Fitting a nanobody to a RelE/StbE family toxin

A surface that mixes nonpolar side chains with charges and exposed backbone poses a chemical problem: a binder has to cover the oily parts while offering partners to any polar groups it shuts away from water. The target here, a type II toxin-antitoxin mRNA interferase of the RelE/StbE family from the DPANN group, presented such a surface. All structures were predicted, and each effect described rests on a computed score for the interface, with nothing measured.

Target sequence: MYKIILKERALRFFSKLDKLPQKIIGKKIEKLKDNPRLGKPLTGPFSGLWSLRIEKYRCIYAINDNELIVVVIEIGHRKNIY

Starting nanobody: QVQLQESGGGLVQPGGSLRLSCAASGRLDWFQRISWFRQAPGKEREFVATASSNGGSTFYADSVQGRFTVSRDNAKNTVYLQMNSLKPEDTAVYYCAILIGVGSPGGYDYWGQGTQVTVSS

This is the structural model for those sequences.
């Protein structure tokens, strides 16, 4: 089971959300503990990162299989992220 | 905050080689990506190459594929750009940048000051 860490930009965005979107996003991100490859791998300049779609939001994250860590780098509205 | 310093630029003949370095102040995390960009006079800054901290994910612009190689030395907190078979079209100021997030324009939050590469007969 992977440990989930939210970095500063992701945590700041998450903290400002209303409770319903927080619950929805939190529930989807929690699934990364068991399946860190639930999202879609990014290509091009962002190769090596992953994107998880959550309704109108998107979560960008990185996977460390050696340490069993998922780092959530950014969360945002789909139209505003990358 | 992390500061970046490029070095290794200079004047070289067509077909020659240069190795650029990008040294970061402070320690880079394993998930951070450092990318190379370049800007020729009168043109917009363009992406050149990127590498992940774990060394497995590299990506190159079509114009440099097969000629440039990016590598990373985490112990030295440094990223390198080996440029071979240089062409006059490669003349530009080369910048390194750190990808912190992907939601802002450009997706890169920290930039170096640049190093000039000139390829001329």
């Amino acid at each position: 089971m992977y440990k989930i860490i939210l970095k500063e930009r992701a945590l700041r965005f998450f903290s400002k959300l209303d409770k319903l979107p927080q619950k929805i996003i939190g529930k989807k991100i929690e699934k990364l503990k068991d399946n860190p490859r639930l999202g879609k791998p990014l290509t091009g300049p962002f190769s090596g990162l992953w994107s998880l779609r959550i309704e109108k939001y998107r979560c960008i994250y990185a996977i460390n299989d050696n340490e069993l860590i998922v780092v959530v780098i950014e969360i945002g509205h789909r139209k505003n992220i990358y | 905050q992390v500061q970046l310093q490029e070095s290794g630029g200079g004047l070289v003949q067509p077909g020659g080689s240069l190795r650029l370095s990008c040294a970061a102040s402070g320690r880079l995390d394993w998930f951070q990506r450092i990318s190379w960009f370049r800007q020729a006079p009168g043109k917009e800054r363009e992406f050149v190459a990127t590498a992940s901290s774990n060394g497995g994910s590299t990506f190159y612009a079509d114009s440099v594929q097969g000629r440039f190689t990016v590598s990373r030395d985490n112990a030295k907190n440094t990223v390198y750009l080996q440029m071979n078979s240089l062409k006059p079209e490669d003349t530009a100021v080369y910048y390194c940048a750190i990808l912190i997030g992907v939601g802002s324009p450009g997706g890169y939050d920290y930039w170096g000051q640049g190093t000039q590469v000139t390829v001329s007969s």

Numbering runs sequentially along each chain, without an antibody scheme. In the starting model, the binder's CDR1 residues Trp30 and Phe31 lay on target strands around Val71. Binder Phe47, Thr50 and Phe59 met a target loop at Pro45, while CDR3 reached target Phe46, Ile60 and Glu74. Every replacement was made in the binder, beginning with this design as the running best.

The first variant was F31Y in CDR1, where the phenylalanine rested against target Lys7, Val71 and Ile73. Predicted binding was about the same, and the running best stayed. Tyrosine touched the same residues, suggesting that the ring did the work and the hydroxyl added little.

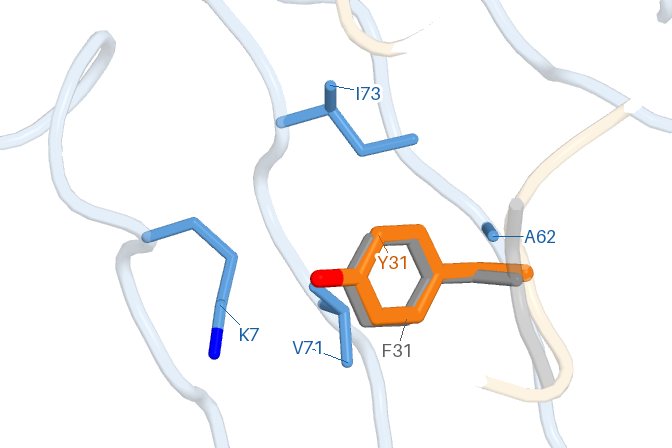
F31Y near target Lys7, Ala62, Val71 and Ile73, with the old side chain gray, the new one orange and the target's residues blue. Dashes in these pictures mark polar contacts in a single prediction; the text goes by what most predictions agree on, which may be fewer bonds.

I100W replaced a CDR3 isoleucine that only grazed target Arg9 and Ile73. The modelled interface held level, so the replacement was not kept. Tryptophan packed against target Leu49, Ile60 and Ile73, and binder Asp29 gained a salt bridge to target Lys7. These added contacts brought no evident benefit.

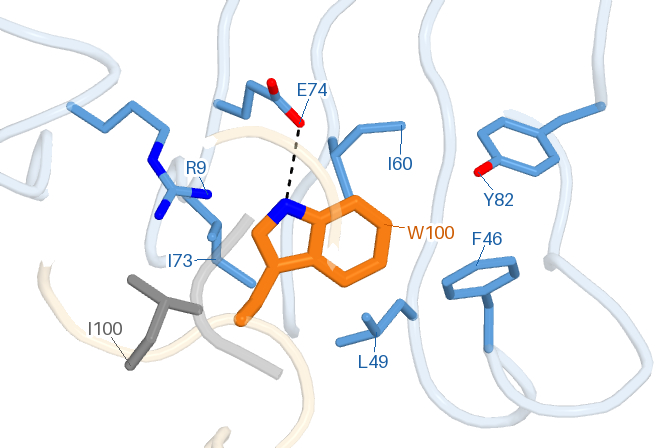
I100W among target Arg9, Leu49, Ile60 and Ile73.

G103M changed a CDR3 glycine whose backbone hydrogen-bonded to target Glu74. Predicted binding was stronger, and this became the running best. Methionine preserved the bond and lay against target Glu74, Ile75, Gly76 and Ile81, although binder Asp109 lost its salt bridge to target Arg9. A slender, flexible, nonpolar side chain probably covered strand surface that glycine had left bare.

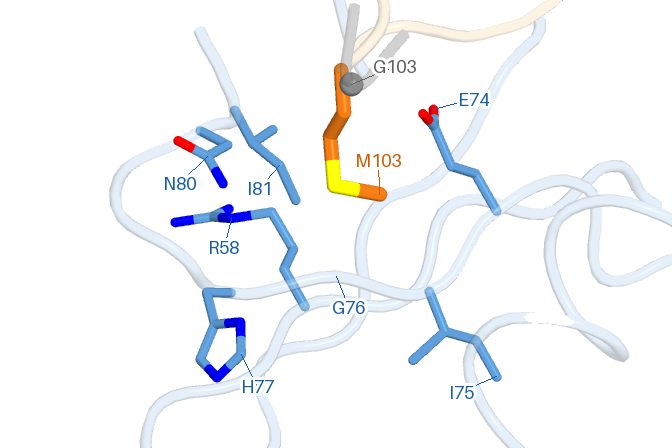
G103M beside target Glu74, Ile75, Gly76 and Ile81.

I100R returned to the isoleucine at the edge of target Arg9. The modelled interaction was essentially unchanged, and isoleucine stayed. The new arginine made a backbone hydrogen bond with Arg9 but also brought like charges together. The effects may have cancelled, or the position may simply have mattered little.

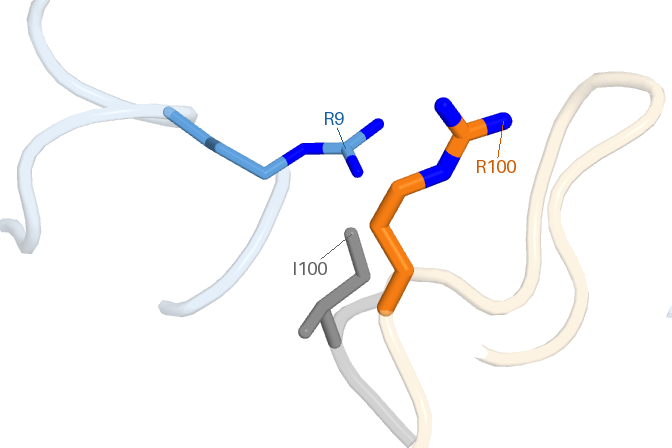
I100R next to target Arg9.

The next variant combined F31W with S104G. Phe31 lay on target Lys7, Val71 and Ile73, and Ser104 in CDR3 hydrogen-bonded to target Arg9. The pair was equivalent to the running best by the score and was set aside. Tryptophan kept the ring's contacts, while glycine gave up the bond and merely brushed target Lys79. Binder Ser57 gained a hydrogen bond to target Ser47. Position 31 seemed to accept a larger ring, though opposing effects could not be excluded.

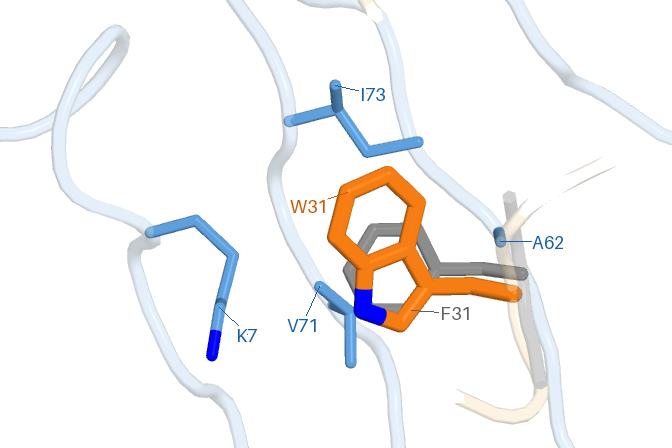
F31W against target Lys7, Ala62, Val71 and Ile73.

F59M and V102A were also made together. Phe59 in CDR2 touched target Gly44, while Val102 in CDR3 sat among target Leu42, Phe46, Ile60 and Tyr82, its backbone bonded to Glu74. The modelled interface deteriorated, and both were discarded. No reliable binding arrangement emerged. Alanine may have underfilled a hydrophobic hollow, but the loss of the ring at position 59 could also have been responsible.

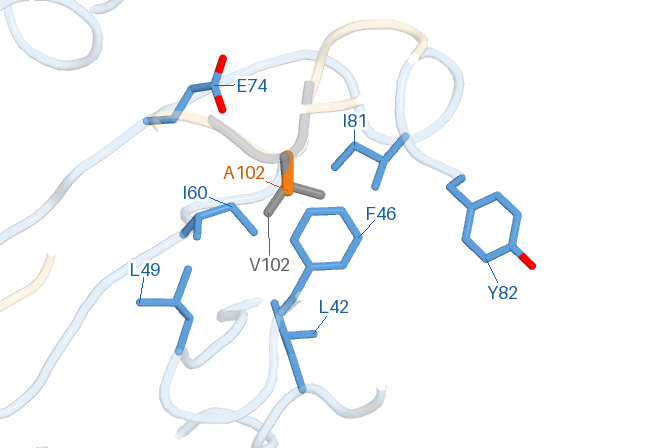
V102A with target Leu42, Phe46, Ile60, Glu74 and Tyr82.

I100V shortened the isoleucine that skimmed target Arg9. Predicted binding hardly moved, leaving the running best in place. Valine made a backbone hydrogen bond with Arg9, and binder Val102 gained a backbone-to-backbone bond with target Tyr82. With aromatic, charged and smaller aliphatic residues all tolerated, position 100 appeared to depend little on its side chain.

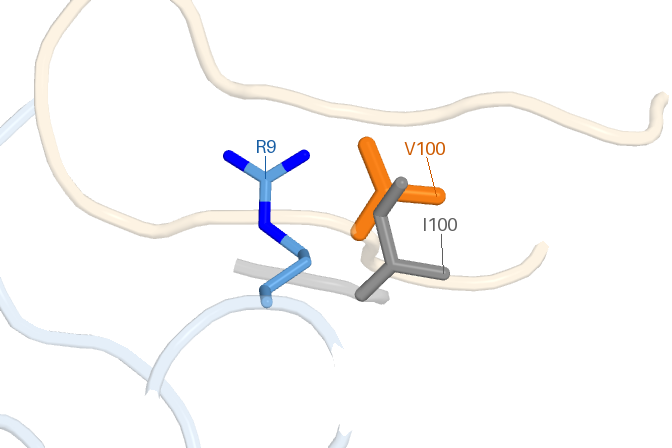
I100V alongside target Arg9.

M103E put a carboxylate where methionine lay along target Glu74, Ile75, Gly76 and Ile81. The modelled interaction got weaker, and methionine was retained. The variant could not be placed on the target with confidence. A plausible cause was the negative charge, which would be costly to strip of water and unwelcome beside Glu74.

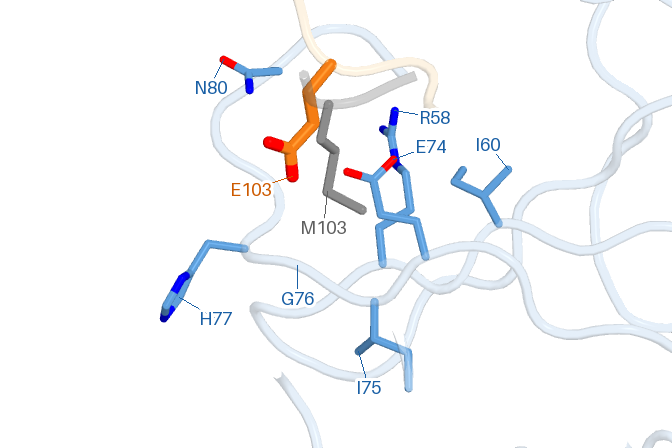
M103E near target Arg58, Ile60, Glu74, Ile75 and Gly76.

M103W exchanged the same methionine, with its contacts along that strand, for a large aromatic residue. This variant was inferior by the score and was dropped. It too lacked a dependable pose. Nonpolar character alone was apparently insufficient, since a broad, rigid ring may not fit where a bendable chain can.

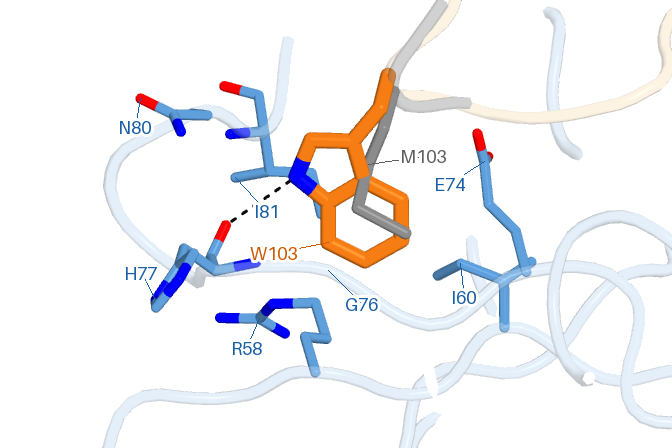
M103W near target Arg58, Ile60, Glu74 and Gly76.

R33G removed a CDR1 side chain that hydrogen-bonded to the backbone of target Ser47. Predicted binding was weaker, so arginine stayed. The model no longer settled on a convincing complex. Having no side chain here may have left a gap against the target loop, or glycine may have loosened the binder's own backbone.

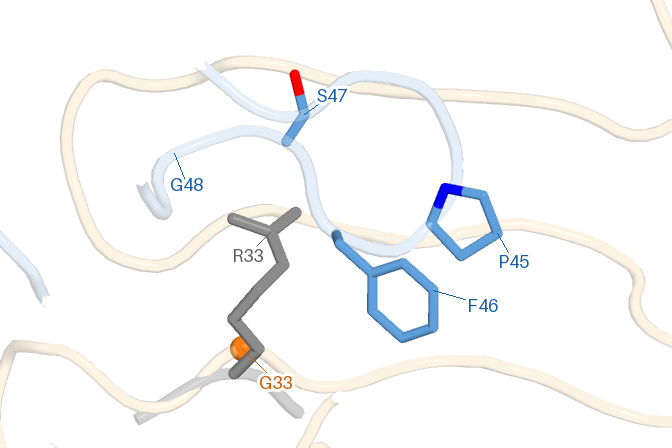
R33G facing target Pro45, Phe46, Ser47 and Gly48.

G101S added a small polar side chain to CDR3, where glycine had only faint contact with target Glu74. The modelled interface improved, and the variant took over as the running best. Serine hydrogen-bonded to Glu74. A hydroxyl is a good donor for an acidic residue, and this one probably reinforced the attachment already made by the backbones of binder Val102 and Met103.

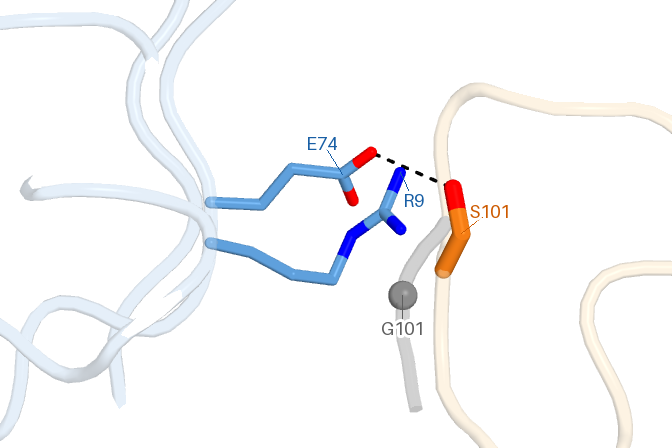
G101S with target Arg9 and Glu74.

V102M lengthened the valine that packed against target Phe46 and Ile60 and bonded through its backbone to Glu74. The result was inferior by the score, and valine remained. Methionine kept those contacts, reached target Leu42 and Tyr82, and made a backbone-to-backbone bond with Tyr82. The contacts did not account for the decline, though a compact, branched side chain may have held the loop in a better shape.

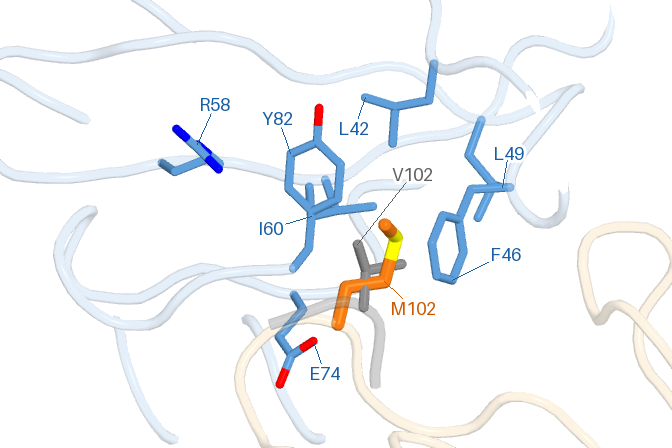
V102M among target Leu42, Phe46, Ile60, Glu74 and Tyr82.

R33E reversed the charge of the arginine that bonded to the backbone of target Ser47 and leaned on Leu49. The modelled interaction was comparable, and the replacement was not adopted. Glutamate lost the bond but still packed against Leu49, while binder Thr50 and Asn54 gained hydrogen bonds to the backbones of target Pro45 and Ile63, respectively. Set beside the glycine result, this suggested that having a substantial side chain mattered more than its charge.

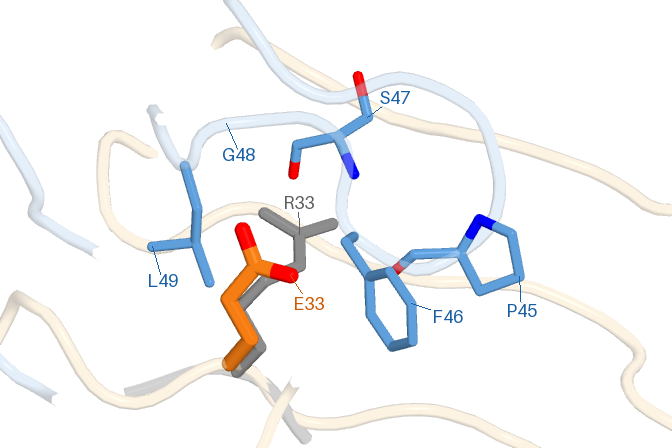
R33E beside target Pro45, Phe46, Ser47 and Leu49.

Another variant paired F31Y with S53W. Phe31 covered target Lys7, Val71 and Ile73, whereas Ser53 in CDR2 had no consistent target contact. Predicted binding was stronger, and both entered the running best. Tyrosine kept the old contacts and added target Ala62, while tryptophan found no stable partner on the target. F31Y alone had been neutral, but in an earlier design, so the gain could not be assigned to either replacement.

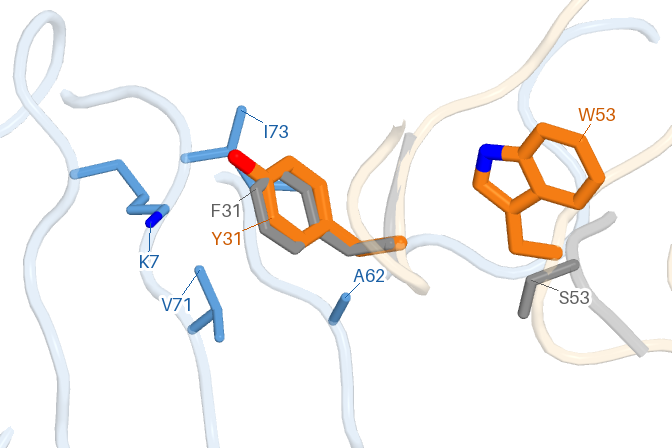
F31Y, made together with S53W, near target Lys7, Ala62, Val71 and Ile73.

S57L came with G106D. Ser57 in CDR2 lightly touched target Ser47 and Gly48, and Gly106 in CDR3 had no regular contact. The modelled interaction got weaker, and neither was carried forward. Leucine remained equally marginal and aspartate did not engage the target. Binder Arg33, however, lost its hydrogen bond to the backbone of target Pro45 and its packing against Phe46 and Ser47. Either replacement might have disturbed the fit to that loop indirectly.

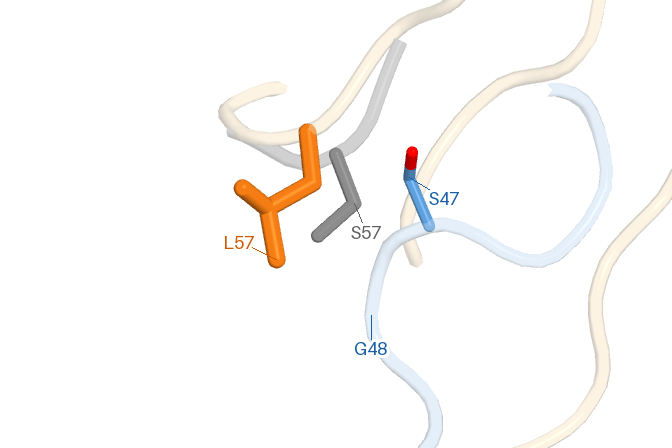
S57L next to target Ser47 and Gly48.

Y108F took the hydroxyl from a CDR3 tyrosine that just reached target Pro45 and Phe46. The modelled interface deteriorated, so tyrosine was kept. Phenylalanine packed against Pro45, but binder Arg33 lost its bond to the Pro45 backbone and its contact with Phe46, and binder Phe59 came away from Pro45. The hydroxyl may have helped organize the binder residues around this loop.

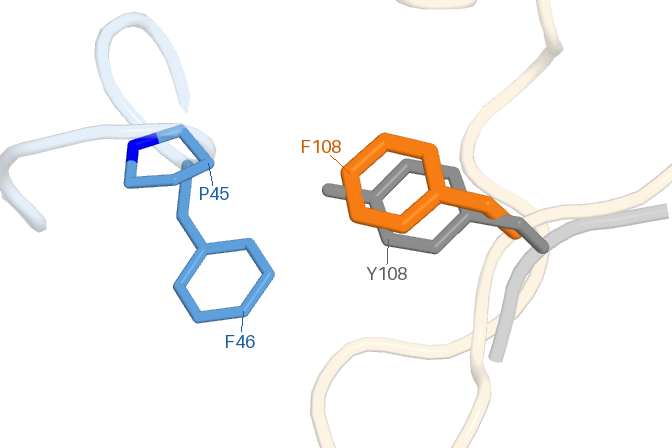
Y108F beside target Pro45 and Phe46.

P105R replaced a CDR3 proline that made no lasting contact with the target. Predicted binding stayed much as it was, as did the running best. Arginine also remained clear of the target, though binder Val102 picked up contact with target Leu42. The position probably lay outside the working interface.

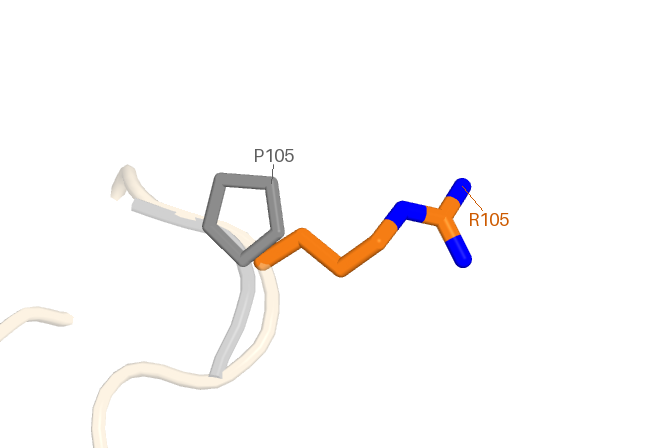
P105R, with no target residue close enough to be drawn.

Y108T put a small hydroxyl-bearing residue in place of the tyrosine bordering target Pro45 and Phe46. Predicted binding was far weaker, and the variant was rejected. Threonine had no sustained target contact. Binder Phe59 shifted from target Pro45 to Thr43 and Ser47, binder Phe47 gained contact with target Gly44, and the salt bridge from binder Asp29 to target Lys7 disappeared. Tyrosine seemed to support the wider arrangement through both its ring and its hydroxyl, despite scarcely touching the target.

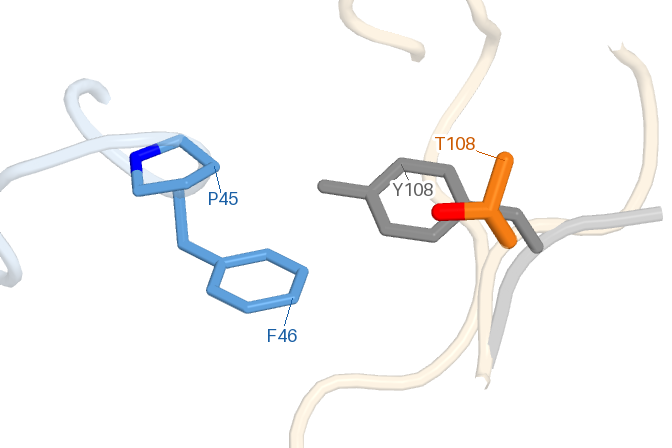
Y108T near target Pro45 and Phe46.

The best design overall carried F31Y, S53W, G101S and G103M. It was far superior to the starting nanobody by the score, and its interface was predicted with confidence.

Final sequence: QVQLQESGGGLVQPGGSLRLSCAASGRLDWYQRISWFRQAPGKEREFVATASWNGGSTFYADSVQGRFTVSRDNAKNTVYLQMNSLKPEDTAVYYCAILISVMSPGGYDYWGQGTQVTVSS

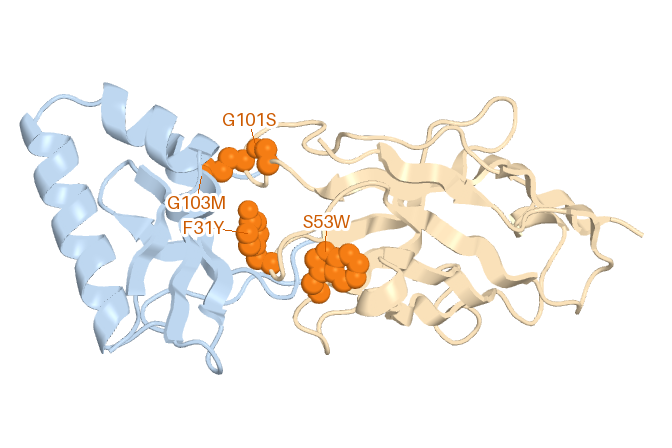
The whole final complex, with the target pale blue, the binder pale orange and the side chains that differ from the start as orange spheres.

For this target, the predictions favored a closely fitted CDR3 around the toxin's Glu74. That meant a small hydrogen-bond donor, serine, at binder position 101, a compact valine at 102 against target Phe46 and Ile60, and a flexible nonpolar methionine at 103 along the strand. They also favored keeping an aromatic ring at binder position 31 over target Val71 and Ile73, with Tyr31 and Trp53 showing a benefit only as a pair. Binder Trp30 and the Asp29 salt bridge to target Lys7 completed that side, though neither residue was varied.

At the target loop from Gly44 to Leu49, the predictions favored a substantial side chain of either charge at binder position 33 and tyrosine at 108, with binder Phe47, Thr50, Phe59 and Leu99 supplying further packing. Binder positions 100 and 105 tolerated the replacements tried. The choices to avoid were glycine at 33, methionine at 102, glutamate or tryptophan at 103, phenylalanine and especially threonine at 108, and the pairs F59M with V102A and S57L with G106D. Extra contacts alone did not ensure stronger predicted binding.